# Mutating a nanobody against ribosomal protein bS16

The target is small ribosomal subunit protein bS16 from Heliobacterium modesticaldum: MATRIRLKRLGMKKAPFYRVVVADSRSPRDGRFIEEIGYYNPTKEPAILQIDEEKAIKWLSSGAQPSDTVKALLNKAGILDKMAEKKAQA

The starting nanobody, numbered sequentially along its chain: QVKLEESGGGLVQAGGSLRLSCAASGSISSILNMGWFRQAPGKEREFVADIFIGDGETYYADSVKGRFTIYRDNYKNTVYLQMNSLKPEDTAVYYCNALDLSTMLRYWGQGTQVTVSS

In silico complex, binder last:
């Protein structure tokens, strides 16, 4: 079963707010998801990006595939660097 | 360092169509997404549509789903908003914007007026 990490837009009328979610690859983009691991709020200045490091590392280590957009967000948040550090220490 | 130039606004009758354009220039290599907000007189600026540059995913406000389409030119740094089935409530100044991921700051265009008469 393939899993993906992708953005899901929250349905607020006047402001975009995006959840970073883990979902089955067969699920519709705006449908059900397994777990939320963070959010991206572009309505603030500067924009807010928050990723739960423990959840993100858990899912990435189990083979979840981030979209290109989520990969960029994970890199900005330092998650990919922290995974590399943990792997090297193990 | 990102410059955004909008065009394509104007006056149109209800049920009509317009296409807005937004050209990005300057330091554009770190742009995460581009999109459109709009602001009617006396109202707060509201989200209309986004397109994410990396994977091409698009998102729309519920009020425009099925009527508006956002897309980009494959080799130009230009994003378009095709607006069909326009309603008087779509009347607003439409602002292009882009988020620079390296700074987390958003850049705005000067806006283009769209007026839909009943």
């Amino acid at each position: 079963m393939a899993t993906r990490i992708r953005l899901k837009r929250l349905g607020m009328k006047k402001a975009p707010f995006y959840r970073v979610v883990v979902a089955d690859s067969r699920s519709p983009r705006d449908g059900r998801f397994i777990e939320e691991i963070g959010y991206y709020n572009p309505t603030k200045e500067p924009a807010i990006l928050q990723i739960d490091e423990e959840k993100a590392i858990k899912w990435l280590s189990s083979g979840a595939q981030p979209s290109d957009t989520v990969k960029a967000l994970l890199n900005k948040a330092g998650i990919l660097d922290k995974m590399a550090e943990k792997k090297a220490q193990a | 360092q990102v410059k955004l130039e909008e065009s394509g606004g104007g006056l149109v009758q209800a049920g009509g169509s317009l296409r807005l354009s937004c050209a990005a220039s300057g330091s554009i290599s770190s742009i995460l997404n581009m999109g459109w907000f709009r602001q009617a007189p006396g109202k707060e600026r509201e989200f209309v549509a986004d397109i994410f540059i990396g994977d091409g995913e698009t998102y729309y406000a519920d009020s425009v789903k099925g009527r508006f389409t956002i897309y980009r030119d494959n080799y130009k740094n230009t994003v378009y908003l095709q607006m069909n089935s326009l309603k008087p409530e779509d009347t607003a100044v439409y602002y292009c914007n882009a988020l620079d991921l390296s700074t987390m700051l958003r850049y705005w265009g000067q806006g283009t007026q769209v007026t839909v008469s009943s």

All structures here are computed, and every statement about binding rests on a prediction for the interface, with nothing measured.

## CDR2 and CDR3 contacts

The first mutant carries F52M and G54D, both in the nanobody's CDR2. F52 rests against the target's L7, Y18, Y40 and T69, while G54 grazes its D68. Predicted affinity falls sharply, and the starting design remains the reference. The mutant has no reliable docked structure. Losing a ring that fits among hydrophobic side chains could be responsible, as could placing a negative charge beside D68.

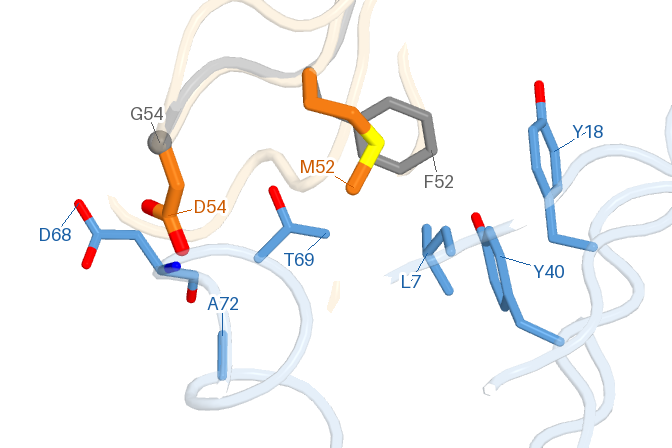
F52M and G54D, laid onto the earlier design's pose near target L7, Y18, Y40, D68 and T69, with old side chains gray, new ones orange and target residues blue. These views use one predicted model apiece and draw its polar contacts as dashes; only those that persist from model to model count as bonds in the text.

L99V and S102D alter CDR3, where L99 leans on target Y40 and the backbone of S102 hydrogen-bonds to target K76. Predicted affinity rises, making this mutant the reference. V99 only brushes the target's Y40, P42 and A47, D102 keeps the backbone bond, and the nanobody's M104 now reaches Y40. The shorter valine may make room for that methionine, though neither mutation is tested alone.

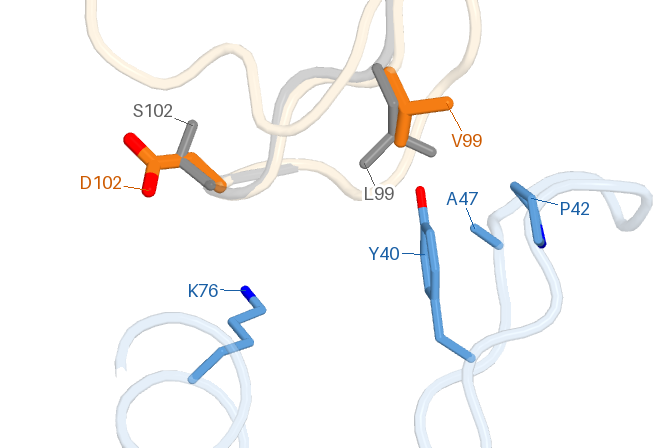
L99V and S102D with target Y40, P42, A47 and K76.

E57W replaces a CDR2 glutamate that forms a salt bridge with target R29. Predicted affinity holds about steady, and the reference stays. The tryptophan lies against R29, while the nanobody's R106 loses its packing against target P42. Aromatic rings often pair well with arginine, so the new contact may offset the lost bridge.

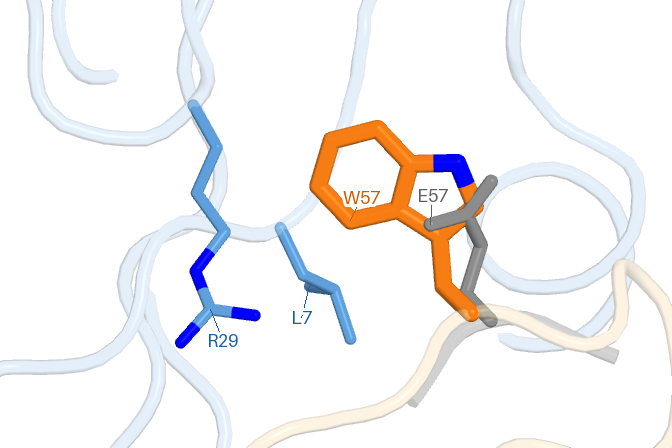
E57W with target L7 and R29.

## Around target Y40 and D68

N33F in CDR1 comes with R106V in CDR3. N33 hydrogen-bonds to target Y40, and R106 lies against target P42 and bonds to its backbone. The result is a steep decrease in predicted affinity, with no dependable model of the complex. Neither new side chain can make the old hydrogen bonds, and phenylalanine may also be too large for the space beside Y40.

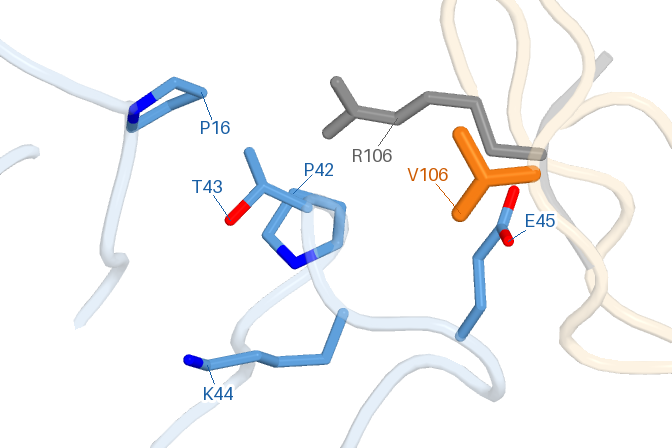
R106V with target P16, P42, T43, K44 and E45.

L32D changes a CDR1 leucine nestled against the target's Y40 and L73. Predicted affinity falls steeply, and the nanobody can no longer be placed with confidence. This single mutation points to a need for hydrophobic contact here: an aspartate would have to shed water with no positive partner in that patch to compensate.

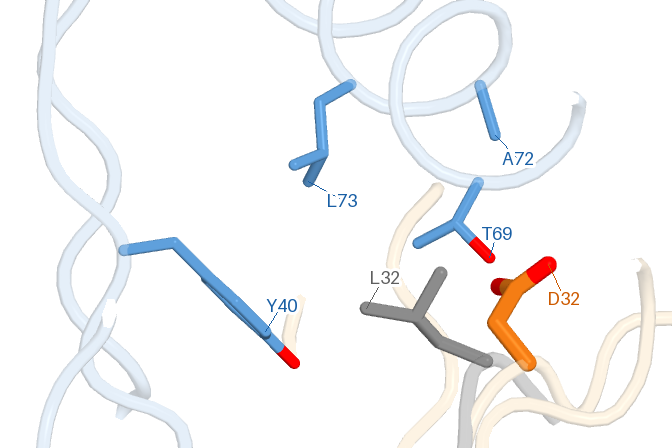
L32D with target Y40, T69, A72 and L73.

G54A adds a methyl group to the CDR2 glycine that skims target D68 and T69. Predicted affinity increases, and A54 joins the reference. The alanine sits snugly against D68. It probably fills a small gap without adding charge, and it may also stiffen the loop.

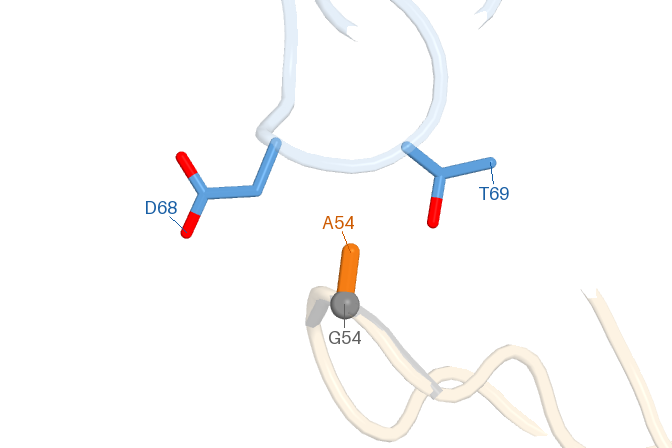
G54A with target D68 and T69.

With N33V, the nanobody swaps the asparagine that hydrogen-bonds to target Y40 for a small, branched side chain. There is little change in predicted affinity, so N33 stays. Valine makes only glancing contact with Y40, and the backbone of the nanobody's R106 gains a bond to target E45. The bond to Y40 appears dispensable when the replacement is compact.

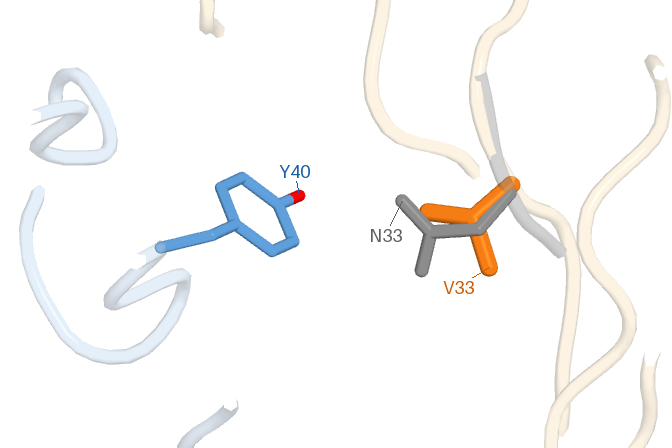
N33V with target Y40.

The next mutant pairs F52L with D102G. F52 spans the target's L7, Y18, Y40 and T69, and D102 bonds through its backbone to target K76. Predicted affinity decreases. L52 keeps L7 and T69 but misses both tyrosines, and G102 hardly reaches K76.

Elsewhere, nanobody L32 gains target T69, and a salt bridge from framework E44 to target K14 appears as E46 leaves that lysine. The nanobody's F37 and M104 also lose their hold on target P16 and Y40, respectively. Reduced aromatic contact and a looser CDR3 are both plausible causes.

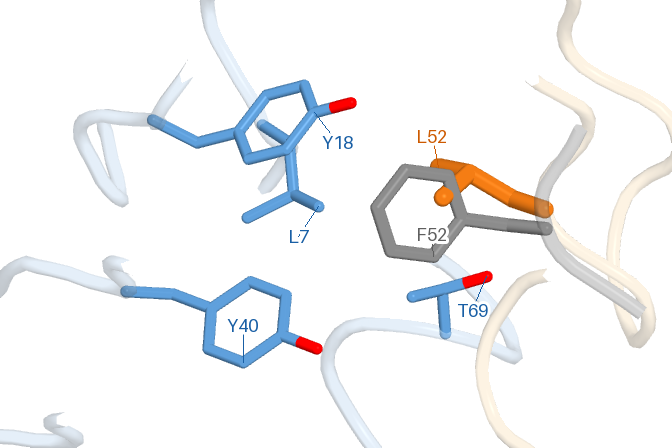
F52L with target L7, Y18, Y40 and T69.

A54G and V99G put glycines into both CDR2 and CDR3. In the reference, A54 presses against target D68, and V99 lightly contacts target Y40, P42 and A47. Here predicted affinity falls. G54 only skims D68, and G99 makes no lasting contact. The nanobody's N33 and F52 both let go of Y40, and its D55 no longer nestles against target T69. Undoing the favorable alanine likely explains some of the loss, and removing the valine may leave its neighbors unsupported.

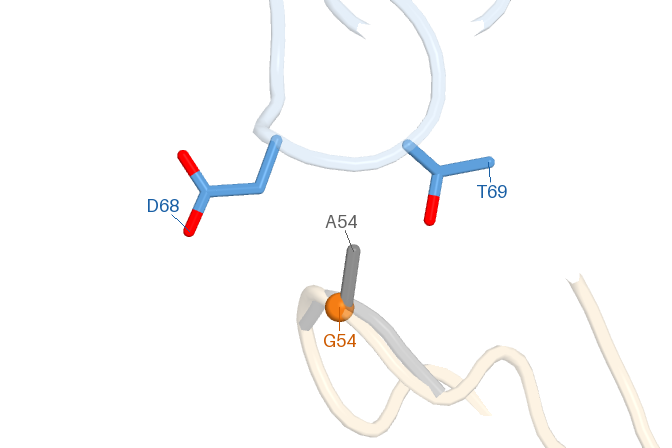
A54G with target D68 and T69.

## The target's strands and helical face

D55L, Y59F and V99A arrive together. In CDR2, D55 hydrogen-bonds to target S67 and T69, while Y59 bonds to the backbone of target L7 and lies against R9, Y18 and R29. V99 sits at the edge of target Y40, P42 and A47. Predicted affinity falls by a wide margin.

F59 keeps the packing without the hydrogen bond, but L55 and A99 make only faint contact. The nanobody's E57 trades its bridge with R29 for a bond to T69, and its N33 and M104 lose Y40. Leucine cannot replace the hydrogen bonds of D55, which makes it a likely contributor, though the mutations are not separated.

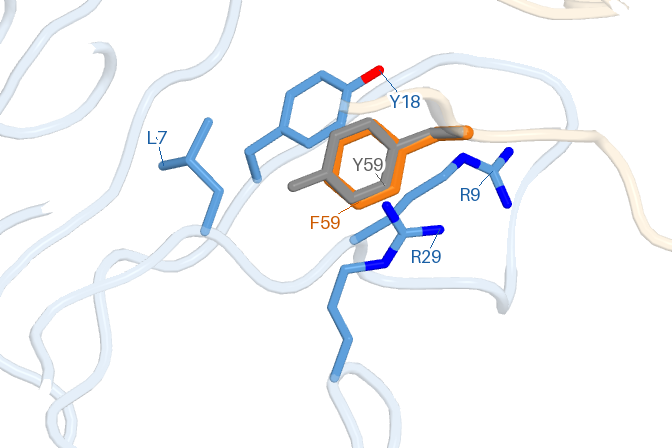
Y59F with target L7, R9, Y18 and R29.

L32K and L101I change leucines that face a target helix. L32 touches the target's L73 and Y40, while L101 in CDR3 lies along A72 and K76 and makes a backbone bond to the latter. A large decrease in predicted affinity follows, and no convincing complex emerges. As with L32D, a charge in the hydrophobic patch is a reasonable suspect. Isoleucine's branching near the backbone could also disturb CDR3.

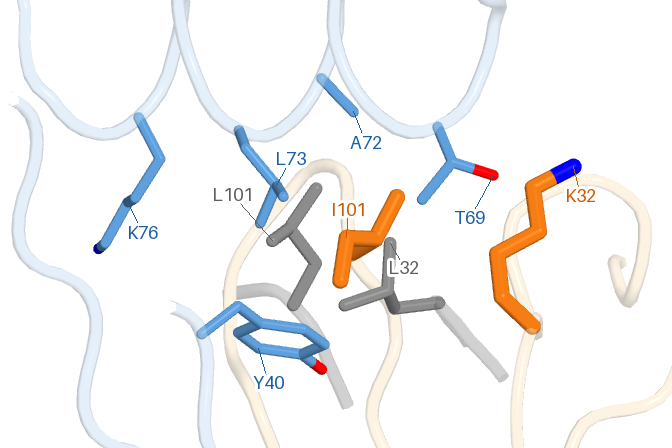
L101I and L32K with target Y40, T69, A72, L73 and K76.

N33L puts another hydrophobic residue in place of the asparagine bonded to target Y40. Predicted affinity decreases sharply. The leucine does settle against Y40, but nanobody L101 loses its backbone bond to target K76. Since valine is tolerated, the lost bond to Y40 is an unlikely full explanation. Leucine's longer nonpolar side chain may nudge the loops out of position, which would fit the N33F mutant too.

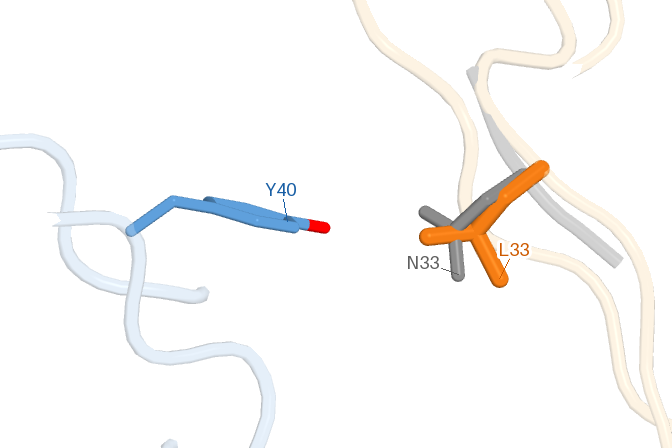
N33L with target Y40.

L32Y, F52Y and Y59M rework the nanobody's hydrophobic face. L32 meets target Y40 and L73, and F52 meets L7, Y18, Y40 and T69. Y59 covers target R9, Y18 and R29 while bonding to the L7 backbone. Predicted affinity falls a long way, and the binding arrangement becomes uncertain. The new tyrosines may crowd polar hydroxyls into a snug region, while methionine gives up the flat ring at 59.

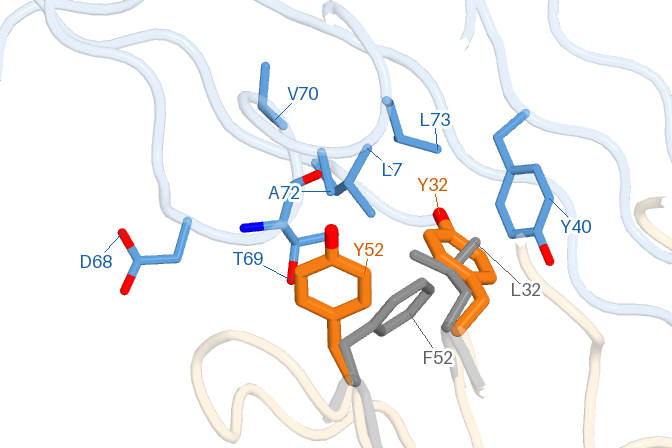
L32Y and F52Y, laid onto the earlier design's pose near target L7, Y40, T69, A72 and L73.

## The target's P42 loop and the flanks of CDR2

The following mutant combines I28T, A54G and R106N. I28 in CDR1 has no persistent target contact, A54 rests on target D68, and R106 touches target P42 and bonds to its backbone. Overall, predicted affinity decreases.

T28 stays clear of the target, G54 loosens the contact with D68, and nanobody D55 loses its packing against target T69. N106, however, hydrogen-bonds to target E45 and to the backbones of P42 and K44. The return to glycine, already known to be less favorable, could be masking any benefit from those bonds.

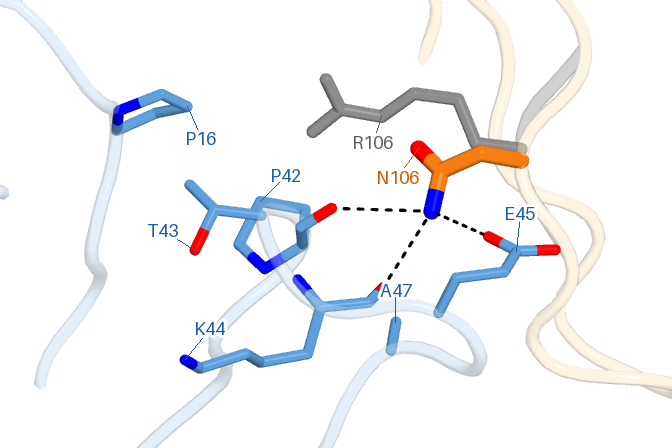
R106N with target P16, P42, T43, K44, E45 and A47.

I53V shortens a CDR2 residue that makes no regular contact with the target. Predicted affinity is essentially unchanged, and the reference keeps I53. Valine stays off the interface too, so the missing carbon probably matters little.

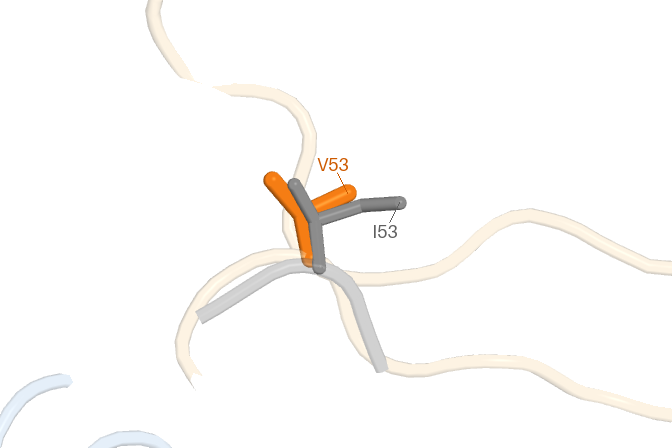
I53V, with no target residue near enough to be drawn.

L32F, F52Y and Y59L revisit the hydrophobic face. L32 and F52 share target Y40, with L32 also on L73 and F52 on L7, Y18 and T69. Y59 bonds to the target's L7 backbone and covers R9, Y18 and R29. The fall in predicted affinity is large.

F32 extends its reach to target T69 and A72. Y52 bonds to Y18 and keeps T69 but leaves L7 and Y40, while L59 moves toward target M12 and P16. Framework contacts around target K14 to P16 rearrange, and nanobody N33 loses its bond to Y40. The pattern suggests a shifted interface whose new contacts do not make up for the old ones.

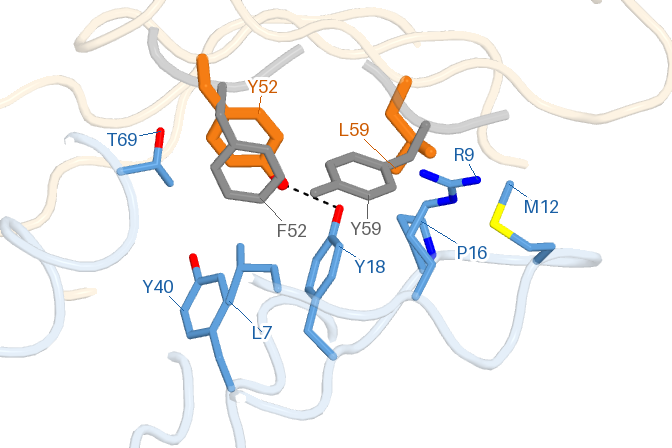
Y59L and F52Y with target L7, R9, M12, P16, Y18, Y40 and T69.

D55N, V99Y and L101M span CDR2 and CDR3. D55 hydrogen-bonds to target S67 and T69, V99 brushes target Y40, P42 and A47, and L101 lies against target A72 and K76. Predicted affinity decreases steeply, leaving no trustworthy structure to inspect. Tyrosine may overfill a site where even leucine seems unnecessary, though a weaker hydrogen-bond acceptor at 55 or a more flexible side chain at 101 could contribute.

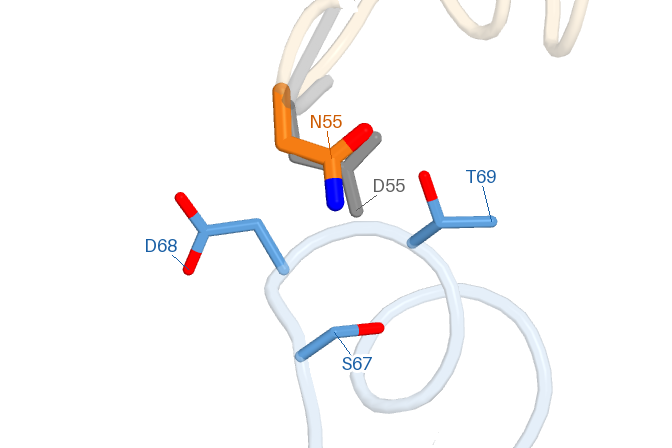
D55N, laid onto the earlier design's pose near target S67, D68 and T69.

Y59F, D102Q and R106N make up the next mutant. Y59 bonds to the target's L7 backbone and lies against R9, Y18 and R29. D102 has a backbone bond to target K76, and R106 holds target P42. Predicted affinity rises, and all three mutations enter the reference.

F59 fits against L7, R9 and Y18, and Q102 preserves the backbone bond. N106 again bonds to target E45 and the P42 and K44 backbones. That network is an appealing explanation, but no mutant isolates it. Both Y59F and R106N appear earlier in mutants with lower predicted affinity, a reminder that a combination's result says little about each member.

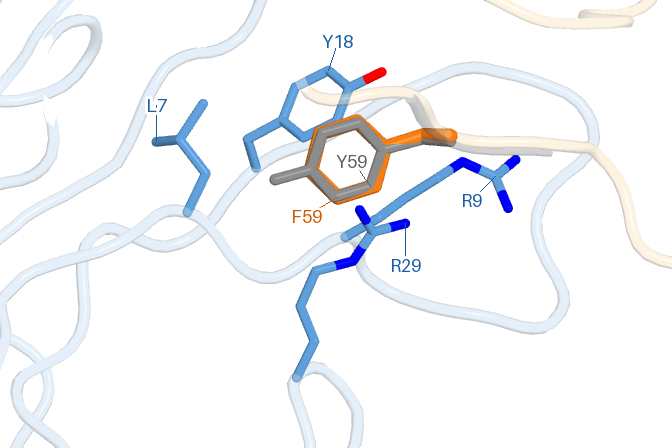
Y59F with target L7, R9, Y18 and R29.

D55L, L105F and N106I introduce hydrophobic side chains into both loops. D55 bonds to target S67 and T69, L105 in CDR3 rests on target P46, and N106 bonds to target P42, K44 and E45. With these mutations, predicted affinity falls.

L55 only skims the target, F105 has no stable contact, and I106 touches P42 and E45 without hydrogen bonds. As in the earlier D55L mutant, nanobody E57 leaves target R29 for T69. Stripping hydrogen bonds from two polar sites is the likely cost, perhaps compounded by losing P46.

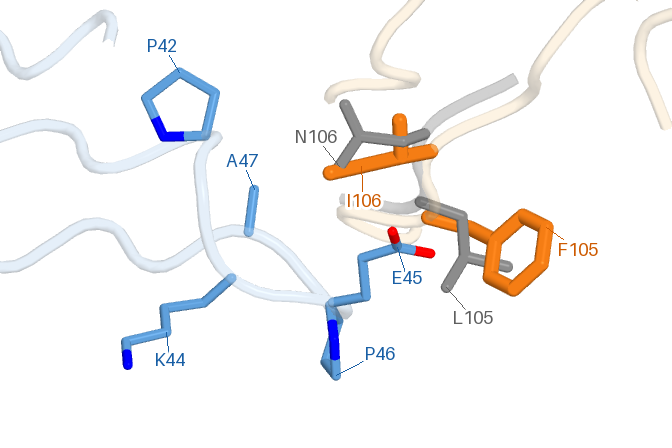
N106I and L105F with target P42, K44, E45, P46 and A47.

## The whole interface

The best design overall is the reference from the Y59F, D102Q and R106N mutant. Relative to the start, it carries G54A, Y59F, L99V, S102Q and R106N. Its predicted affinity is far higher, and its interface is modelled with confidence.

Its sequence is: QVKLEESGGGLVQAGGSLRLSCAASGSISSILNMGWFRQAPGKEREFVADIFIADGETFYADSVKGRFTIYRDNYKNTVYLQMNSLKPEDTAVYYCNAVDLQTMLNYWGQGTQVTVSS

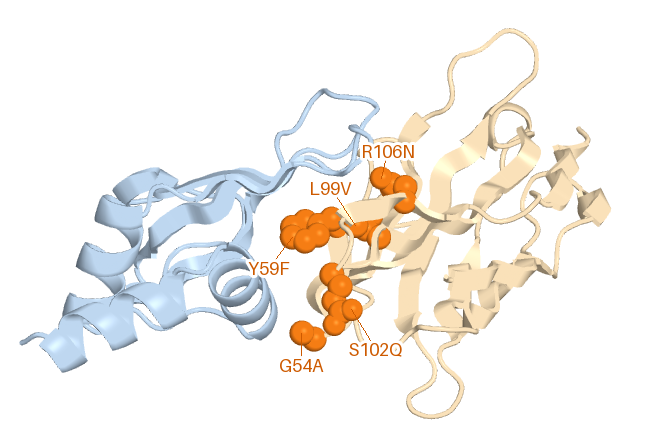
The final complex, with the target pale blue, the nanobody pale orange and the side chains that differ from the start as orange spheres.

The predictions favor a closely fitted hydrophobic center over the target's L7, Y18, Y40 and L73. On the nanobody, that means leucine at 32, phenylalanine at 52 and an aromatic ring at 59, whose hydroxyl is optional. L101 and M104 extend this surface toward target A72, K76 and A47. Framework F37, E46 and F47 cover target K14 to P16, and D50 bonds to Y18, though these positions are untested.

Around that center, the predictions favor compact side chains: asparagine or valine at 33, alanine at 54 and valine at 99. The polar edges appear to suit hydrogen-bonding partners, with D55 facing target S67 and T69 and N106 facing the target's P42 to E45 loop. Position 57 accepts glutamate or tryptophan against target R29, and serine, aspartate and glutamine at 102 all keep the backbone bond to target K76.

The clearest things to avoid, each tested alone, are aspartate at 32 and leucine at 33. Combined mutants also argue against replacing F52, putting glycine or a large ring at 99, and making 55 or 106 hydrophobic.